The target is an acyl-CoA dehydrogenase family protein from Streptomyces, possibly a single domain of it: MDFAFGEEDEAFRTEARSWLAGHAGSGWERRAWERVLGKAGWIGLGWGEGGYGNRTATLTQQVVWAEEYARSGAPPRSGHIGEKLLAPTLLAHGSAEQKARFLPPIASGEELWSQ

The starting design is a minibinder of 70 residues: SEEEEFRAAAAEIERIAEERGRPAVVLPLGGPGEPPFVLFMLMSEDEAAVRIEFDSLEELKEFARRFAAQ

This is the structural model for those sequences.
């Protein structure tokens, strides 16, 4: 997929940058920061499906988020197993009941599945 | 059937884990006919999670028996 930046992508960048500038202060405990991210819908951008408390984003917008996150000074992310392994497996293979049980707490940052 | 046996073993693992305060789910990874199985389980308050793959239904059933005996 070729990455092309358009007006929607720059609007997304502006929103991400503004949100991070307003929230990515020093001193966050790791679990608290994940809940702040989740409340704003930033966990689960790459799931391809919304409705769990997550925003959806195109691949280009996911690149924009990664760039803005890296620039912001925000803490390193936690919970990669949940967001990057369990959730995609659930979306591909899980029942509606399993998705309803596990995806919202991952999206909200309340359940952190880390190594 | 194998599907029924899978669901029974998976449900038993998930039930026991939840009773112990360890959110858990058993899922096929994909592929028709003989998908590998995977268990995700949240082990502790320190955010430790495990991902265990099983190469066969028999491995999953053996895990269920050992897990229940703990």

The site on the target has a hydrophobic helical surface formed by Ile81, Leu85, Leu86, Thr89, Leu90 and Phe102, with the polar His93, Gln98 and Arg101 alongside. It also takes in the helical Arg30 and Arg31 and a loop running from Glu111 to Ser114, which carries Trp113. The binder meets it mainly with three strands, aided by its first helix and nearby loops.

All structures and outcomes here are computed, with each effect judged by comparing modelled interfaces, and nothing is measured. Every round makes substitutions in the binder's parent sequence, meaning the best design so far, and is compared with that parent.

Round 1 changes phenylalanine 40 to methionine and leucine 42 to proline, and the calculation strongly disfavors the pair. In the parent, these second-strand residues rest on the target, Phe40 against Ile81, Leu85, Leu86 and Thr89, and Leu42 against Trp113. The variant has no reliable docked position. Methionine lacks the broad ring and proline lacks the backbone NH used in strand pairing, so either could be responsible.

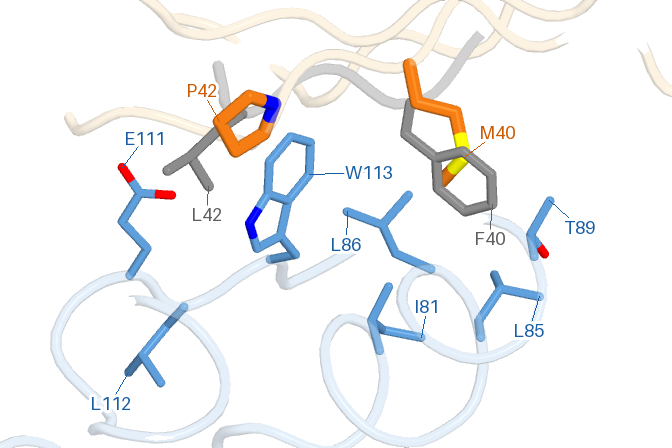
Phenylalanine 40 to methionine and leucine 42 to proline near the target's Ile81, Leu85, Leu86, Thr89 and Trp113, with old side chains gray, new ones orange and target residues blue. Only one of the repeated predictions is pictured each time, with dashes for its possible hydrogen bonds; the text counts only contacts that most of the models share.

Round 2, alanine 24 to lysine with alanine 49 to leucine, is expected to give a much weaker binder. The binder's Ala24 only grazes the target, but Ala49 nestles against the target's Ile81 and Trp113 while its backbone hydrogen bonds to that of Ser114. The variant cannot be placed with confidence. One plausible reading is that leucine is too large where the two backbones come so close.

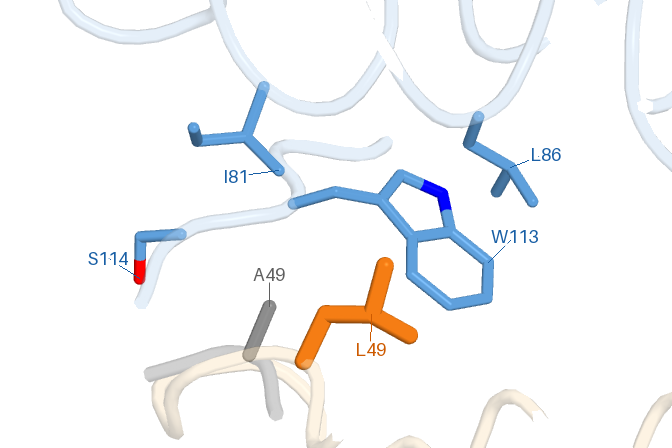
Alanine 49 to leucine, with the target's Ile81, Leu86, Trp113 and Ser114.

In round 3, valine 25 to arginine and alanine 48 to leucine are heavily disfavored. The binder's Val25 lies against the target's Gln98 and Phe102, whereas Ala48 just brushes Ser114. No dependable complex emerges. A long, charged arginine seems a poor replacement for a compact hydrophobe beside an aromatic ring, though the leucine may contribute.

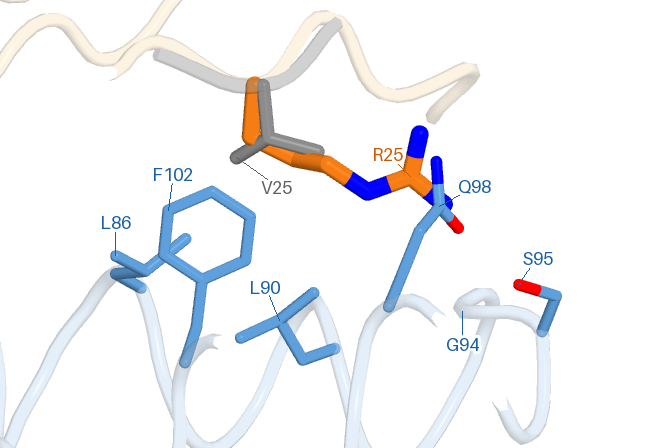
Valine 25 to arginine, laid onto the earlier design's pose, near the target's Leu86, Leu90, Gln98 and Phe102.

Round 4 combines phenylalanine 40 to methionine with alanine 49 to glutamate, and predicted binding is far weaker. Of the ring's former partners on the target, Met40 keeps only Leu86. Glu49 still touches the target's Trp113 but gives up Ile81 and the backbone bond to Ser114, and the binder's Glu47 loses its salt bridge to Arg31. New hydrogen bonds to the target's Gln98 evidently cannot make up for thinner packing and a loosened third strand.

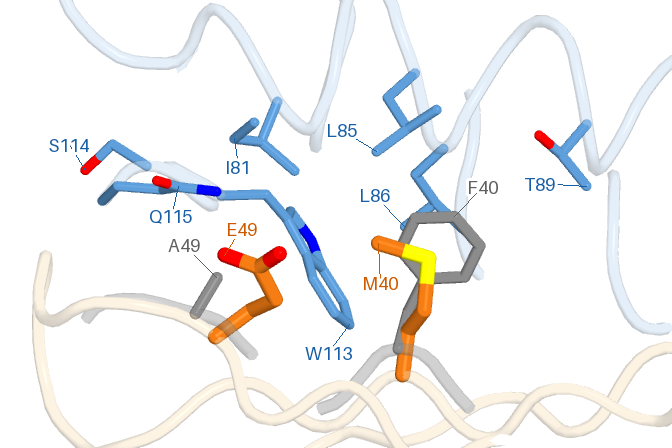
Phenylalanine 40 to methionine and alanine 49 to glutamate, with the target's Ile81, Leu86, Trp113 and Ser114.

Round 5 tries serine 44 to alanine and glutamate 47 to aspartate, and the calculation is essentially indifferent. Binder position 44, in a loop, has no lasting contact in either form. Glu47 pairs with the target's Arg31, while the shorter Asp47 forms salt bridges with both Arg30 and Arg31 and retains the contact with Leu112 and the backbone bond to Ser114. The added salt bridge brings no net gain here, and the parent sequence stays.

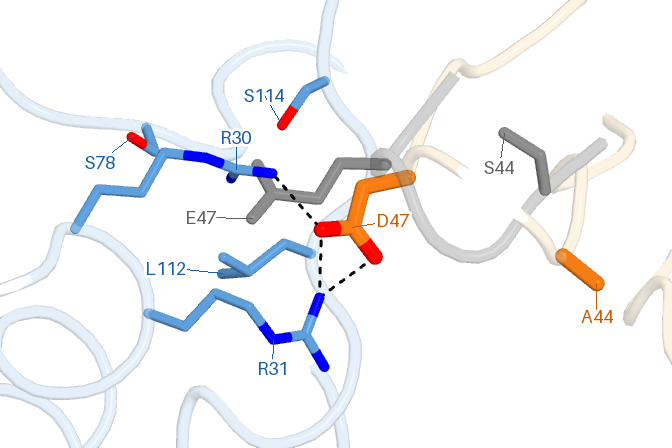
Glutamate 47 to aspartate and serine 44 to alanine, with the target's Arg30, Arg31, Leu112 and Ser114.

With methionine 41 to asparagine and glutamate 47 to proline, round 6 is expected to bind much more weakly. The model finds no convincing way to dock it. Proline removes the charge that meets the target's Arg31 and may distort the backbone that pairs with Ser114. The binder's Met41 hardly reaches the target's Trp113, but a polar replacement could disturb the binder's own fold.

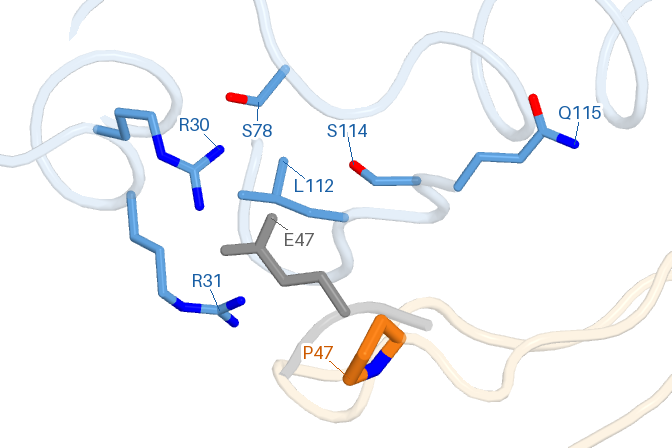
Glutamate 47 to proline, laid onto the earlier design's pose, beside the target's Arg30, Arg31, Leu112 and Ser114.

Round 7 introduces alanine 24 to glutamine and leucine 42 to glutamine, which the calculation disfavors by a wide margin. The variant's placement is uncertain. Since the binder's Ala24 has so little contact, the likelier cause is the exchange of hydrophobic Leu42 for a polar amide against the target's Trp113.

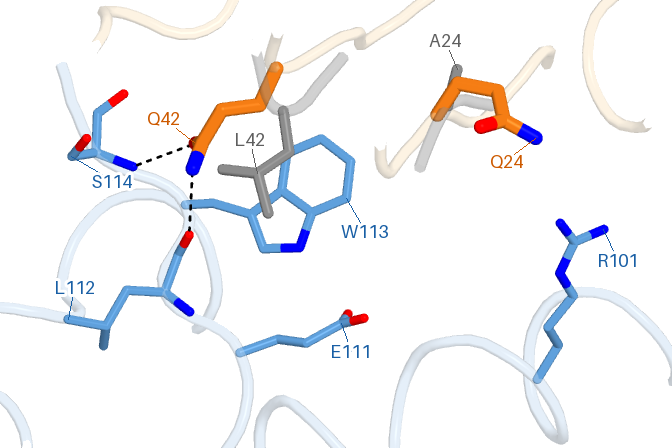
Leucine 42 to glutamine and alanine 24 to glutamine, near the target's Arg101, Glu111 and Trp113.

Round 8 pairs glutamate 47 to aspartate with alanine 48 to serine, and the result is expected to be a stronger binder. Asp47 again engages the target's Arg30 as well as Arg31, keeping its hold on Leu112 and Ser114. Ser48, like the alanine before it, only skims the target's Ser114. The same aspartate gave no gain in round 5, so its companion substitution seems to matter, although the contacts do not show how. Both substitutions enter the parent sequence.

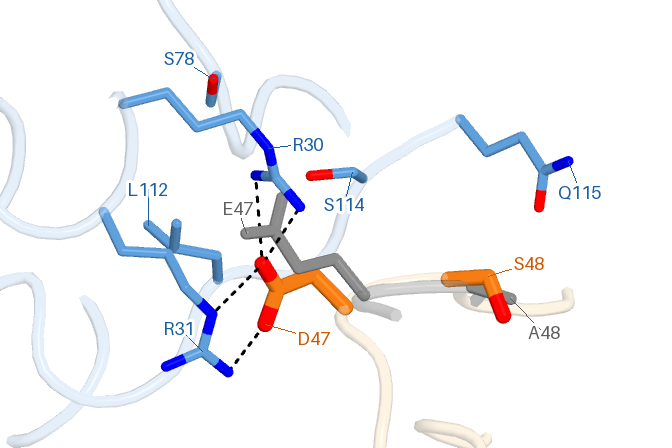
Glutamate 47 to aspartate and alanine 48 to serine, with the target's Arg30, Arg31, Leu112 and Ser114.

Alanine 24 to tyrosine and phenylalanine 40 to tyrosine, in round 9, are disfavored by the calculation. Binder position 24 stays in marginal contact with the target's Phe102. Tyr40 keeps the target's Ile81 and Leu86 and reaches Trp113, but leaves Leu85 and Thr89. The added hydroxyl may shift the ring on this largely nonpolar surface, and new hydrogen bonds to the target's Gln98 do not rescue the design.

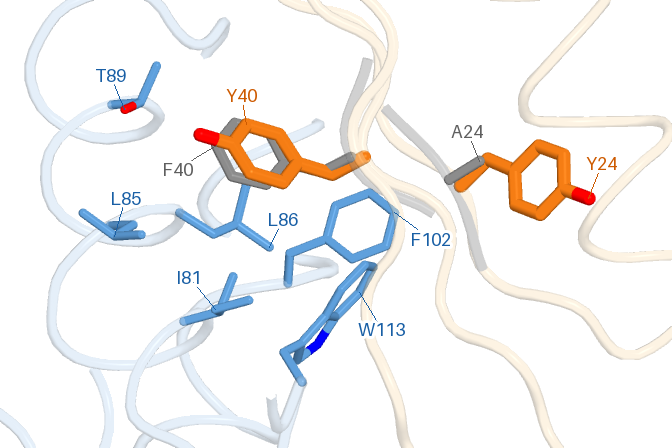
Phenylalanine 40 to tyrosine and alanine 24 to tyrosine, with the target's Ile81, Leu85, Leu86, Thr89, Phe102 and Trp113.

Round 10 makes leucine 42 to aspartate and alanine 49 to leucine, and predicted binding falls sharply. No trustworthy complex is found. Both binder positions normally lean on the target's Trp113. Aspartate would bring a negative charge to that ring and near the target's Glu111, while leucine may crowd the backbone pairing with Ser114.

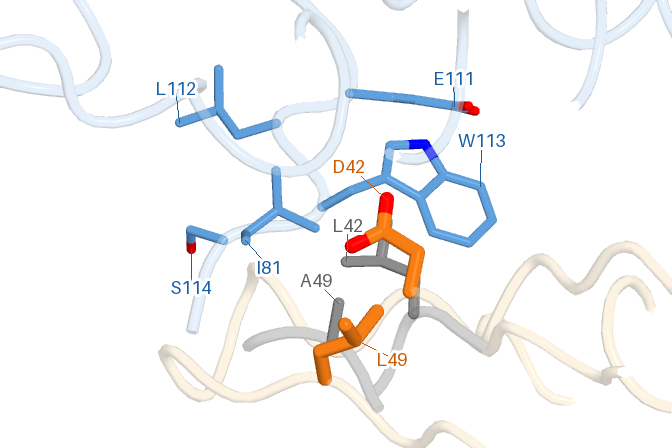
Alanine 49 to leucine and leucine 42 to aspartate, near the target's Ile81, Glu111, Trp113 and Ser114.

In round 11, alanine 17 to glycine and valine 38 to arginine are favored by the calculation. Binder position 17 has no steady contact before or after, and position 38 merely trades a glancing touch on the target's Thr89 for one on Leu85. The larger changes occur elsewhere. The binder's Glu14 and the backbone of Val26 gain hydrogen bonds to the target's Gln98, and Arg51 settles against Leu85, while Pro23 lets go of Trp113 and Phe40 of Ile81.

This suggests an indirect benefit from a shift in how the binder sits. The Gln98 bonds also appear in disfavored variants, so they are not sufficient alone. Neither substitution can be credited separately, and both join the parent sequence.

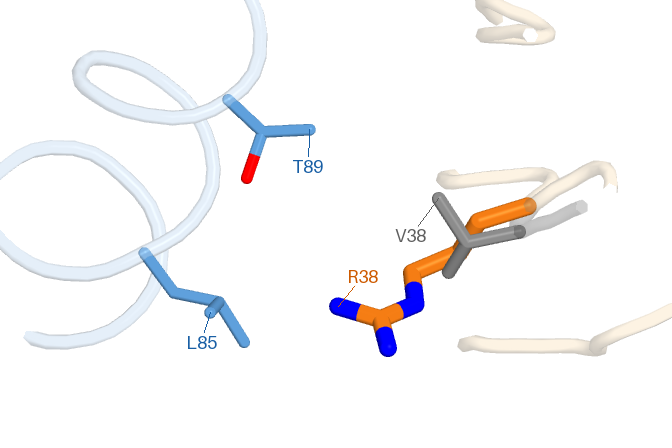
Valine 38 to arginine, beside the target's Leu85 and Thr89.

Round 12, leucine 27 to phenylalanine with leucine 29 to alanine, yields what is expected to be a far weaker binder. Phe27 retains the target's Thr89, Leu90 and His93 and adds Leu86, but Ala29 no longer reaches His93. The binder also loses the backbone hydrogen bond from Pro28 to His93 and the contact of Phe40 with Thr89. The larger ring may displace its neighbors, or the shortened side chain may release this edge of the interface.

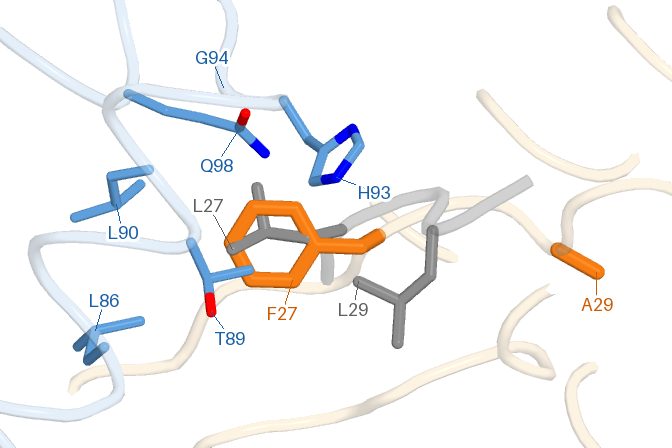
Leucine 27 to phenylalanine and leucine 29 to alanine, with the target's Leu86, Thr89, Leu90 and His93.

Round 13 brings leucine 42 to proline and aspartate 47 to glutamate, a strongly disfavored combination. The model cannot settle on a bound arrangement. Glutamate 47 docks well in the starting design, so suspicion falls mainly on the proline, which would disrupt the second strand where Leu42 meets the target's Glu111 and Trp113.

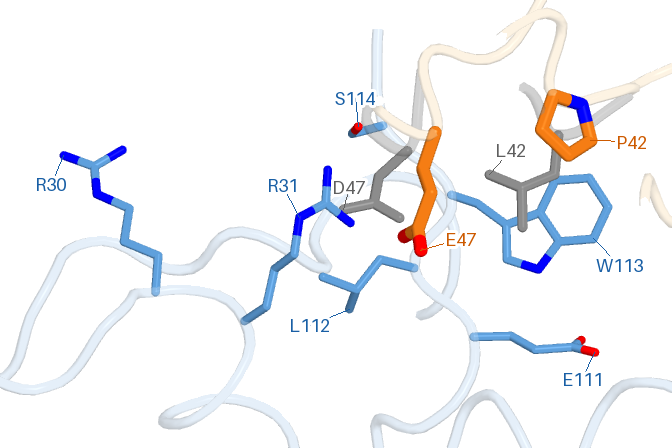
Aspartate 47 to glutamate and leucine 42 to proline, near the target's Arg30, Arg31, Glu111 and Trp113.

For round 14, leucine 29 to alanine and alanine 49 to lysine, the prediction is much weaker binding. Again no credible docking results. Alanine removes the side chain that covers the target's His93, and lysine puts length and charge into the apparently tight space by Ile81 and Trp113. The pair may therefore loosen two separate parts of the interface.

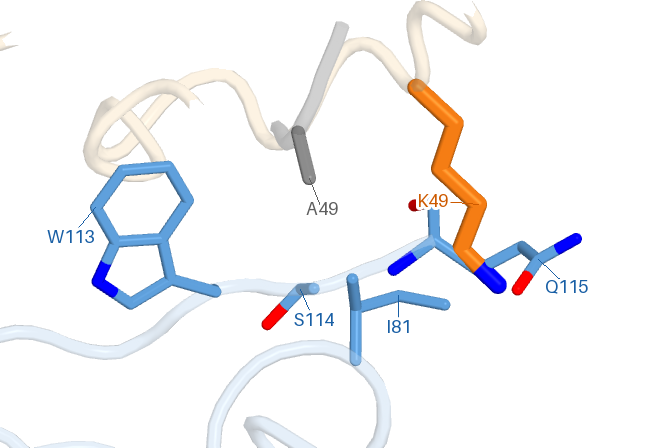
Alanine 49 to lysine, laid onto the earlier design's pose, with the target's Ile81, Trp113 and Ser114.

Round 15 changes aspartate 47 to leucine and arginine 51 to serine, and the variant is expected to be a weaker binder. Leu47 preserves the contact with the target's Leu112 and the backbone bond to Ser114, but cannot form salt bridges with Arg30 and Arg31. Ser51 no longer reaches the target's Ile81 and Leu85, against which the long arginine side chain lay. The surviving backbone pairing may explain why the complex still forms despite these losses.

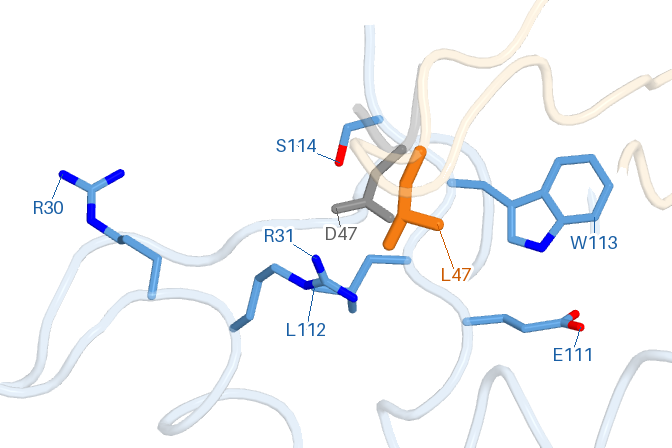
Aspartate 47 to leucine, with the target's Arg30, Arg31, Leu112 and Ser114.

The calculation strongly disfavors round 16, proline 23 to valine with valine 25 to methionine. Val23 presses on the target's Phe102, Glu111 and Trp113, which proline only grazed. Met25 keeps Phe102 and trades Gln98 for Leu86, Leu90 and Trp113. Meanwhile the binder's Phe40 loses Leu85 and Thr89, and Leu42 loses Glu111. Extra bulk around the first strand may pry the second away, a reminder that new contacts can come at the expense of existing ones.

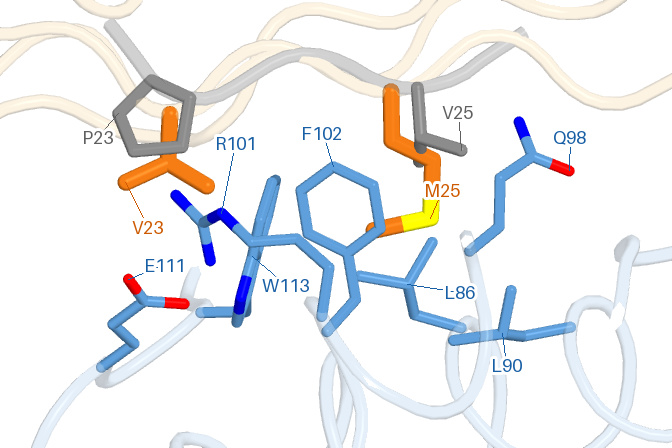
Valine 25 to methionine and proline 23 to valine, among the target's Leu86, Leu90, Gln98, Phe102, Glu111 and Trp113.

Round 17 uses leucine 42 to tryptophan and alanine 49 to isoleucine, and its expected affinity is far lower. Both side chains keep their partners on the target, Glu111 and Trp113 for position 42, and Ile81 and Trp113 for position 49. However, the backbone bond from position 49 to the target's Ser114 disappears. The larger residues probably hold the chains apart, even though their hydrophobic character suits the surface.

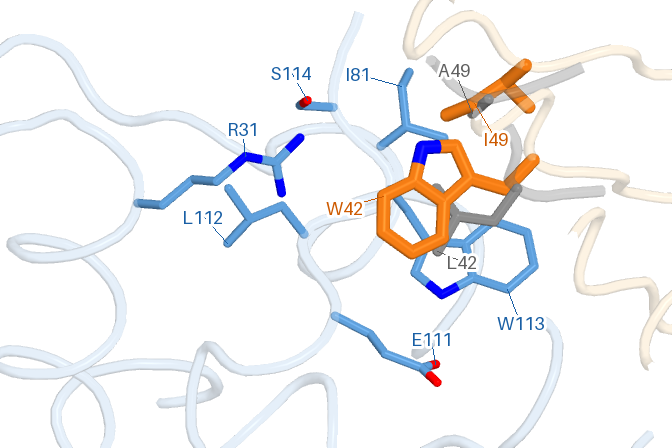
Alanine 49 to isoleucine and leucine 42 to tryptophan, with the target's Ile81, Glu111, Trp113 and Ser114.

In round 18, glutamate 18 to aspartate and arginine 38 to proline are markedly disfavored. Asp18 maintains the salt bridge to the target's Arg101, while Pro38 loses the faint contact with Leu85. Elsewhere the binder's Glu14 and Pro23 gain packing, but Val25 leaves the target's Gln98, Pro28 loses its bond to His93, and Phe40 leaves Leu85. Proline may deform the second strand, or the shorter acid may pull the binder out of position.

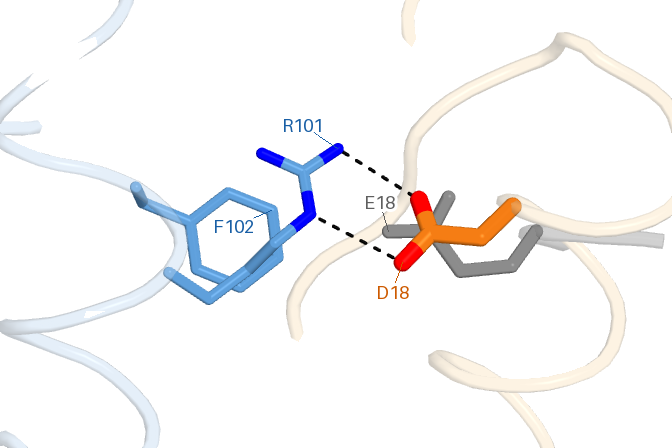
Glutamate 18 to aspartate, near the target's Arg101 and Phe102.

The best design overall is the one from round 11, carrying alanine 17 to glycine, valine 38 to arginine, glutamate 47 to aspartate and alanine 48 to serine. Its interface is modelled with confidence, and it is expected to be a much stronger binder than the starting design.

Its sequence is: SEEEEFRAAAAEIERIGEERGRPAVVLPLGGPGEPPFRLFMLMSEDDSAVRIEFDSLEELKEFARRFAAQ

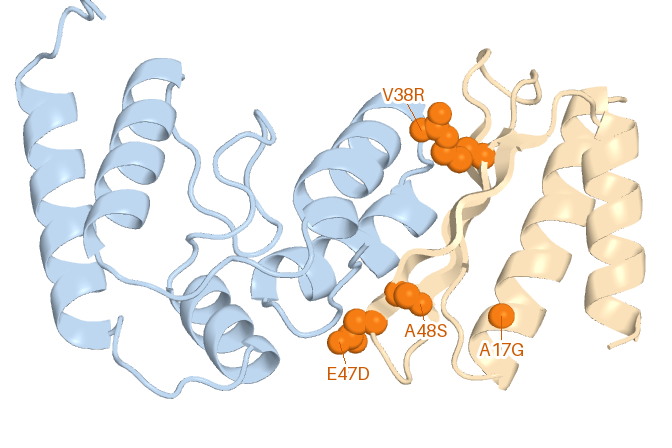
The whole final complex, with the target pale blue, the binder pale orange and side chains that differ from the start as orange spheres.

The predictions favor a binder whose third strand pairs closely with the target's Ser114. That calls for a small alanine at binder position 49 and an acid at 47, where aspartate reaches both Arg30 and Arg31 of the target. The long side chain of the binder's Arg51 adds cover over Ile81 and Leu85.

Across the hydrophobic surface, the favored binder residues are phenylalanine at 40 against the target's Leu85, Leu86, Thr89 and Trp113, leucine at 42 against Trp113, compact valine at 25 against Phe102, and leucines at 27 and 29 along the helix bearing Thr89, Leu90 and His93. Polar contacts complete the interface: the binder's Glu18 meets Arg101, Glu14 and the Val26 backbone meet Gln98, and the Pro28 backbone meets His93. Gly17, Arg38 and Ser48 belong to the favored combination despite making little or no contact.

Because every substitution is tested with a partner, these preferences are inferences. They argue against anything larger than alanine at 49, polar or oversized residues at 42, added bulk at 25 and 27, trimming 29 or 51, removing the charge at 47, and new prolines in the strands. The calculation favors close backbone pairing and well-fitted side chains over simply putting more surface against the target.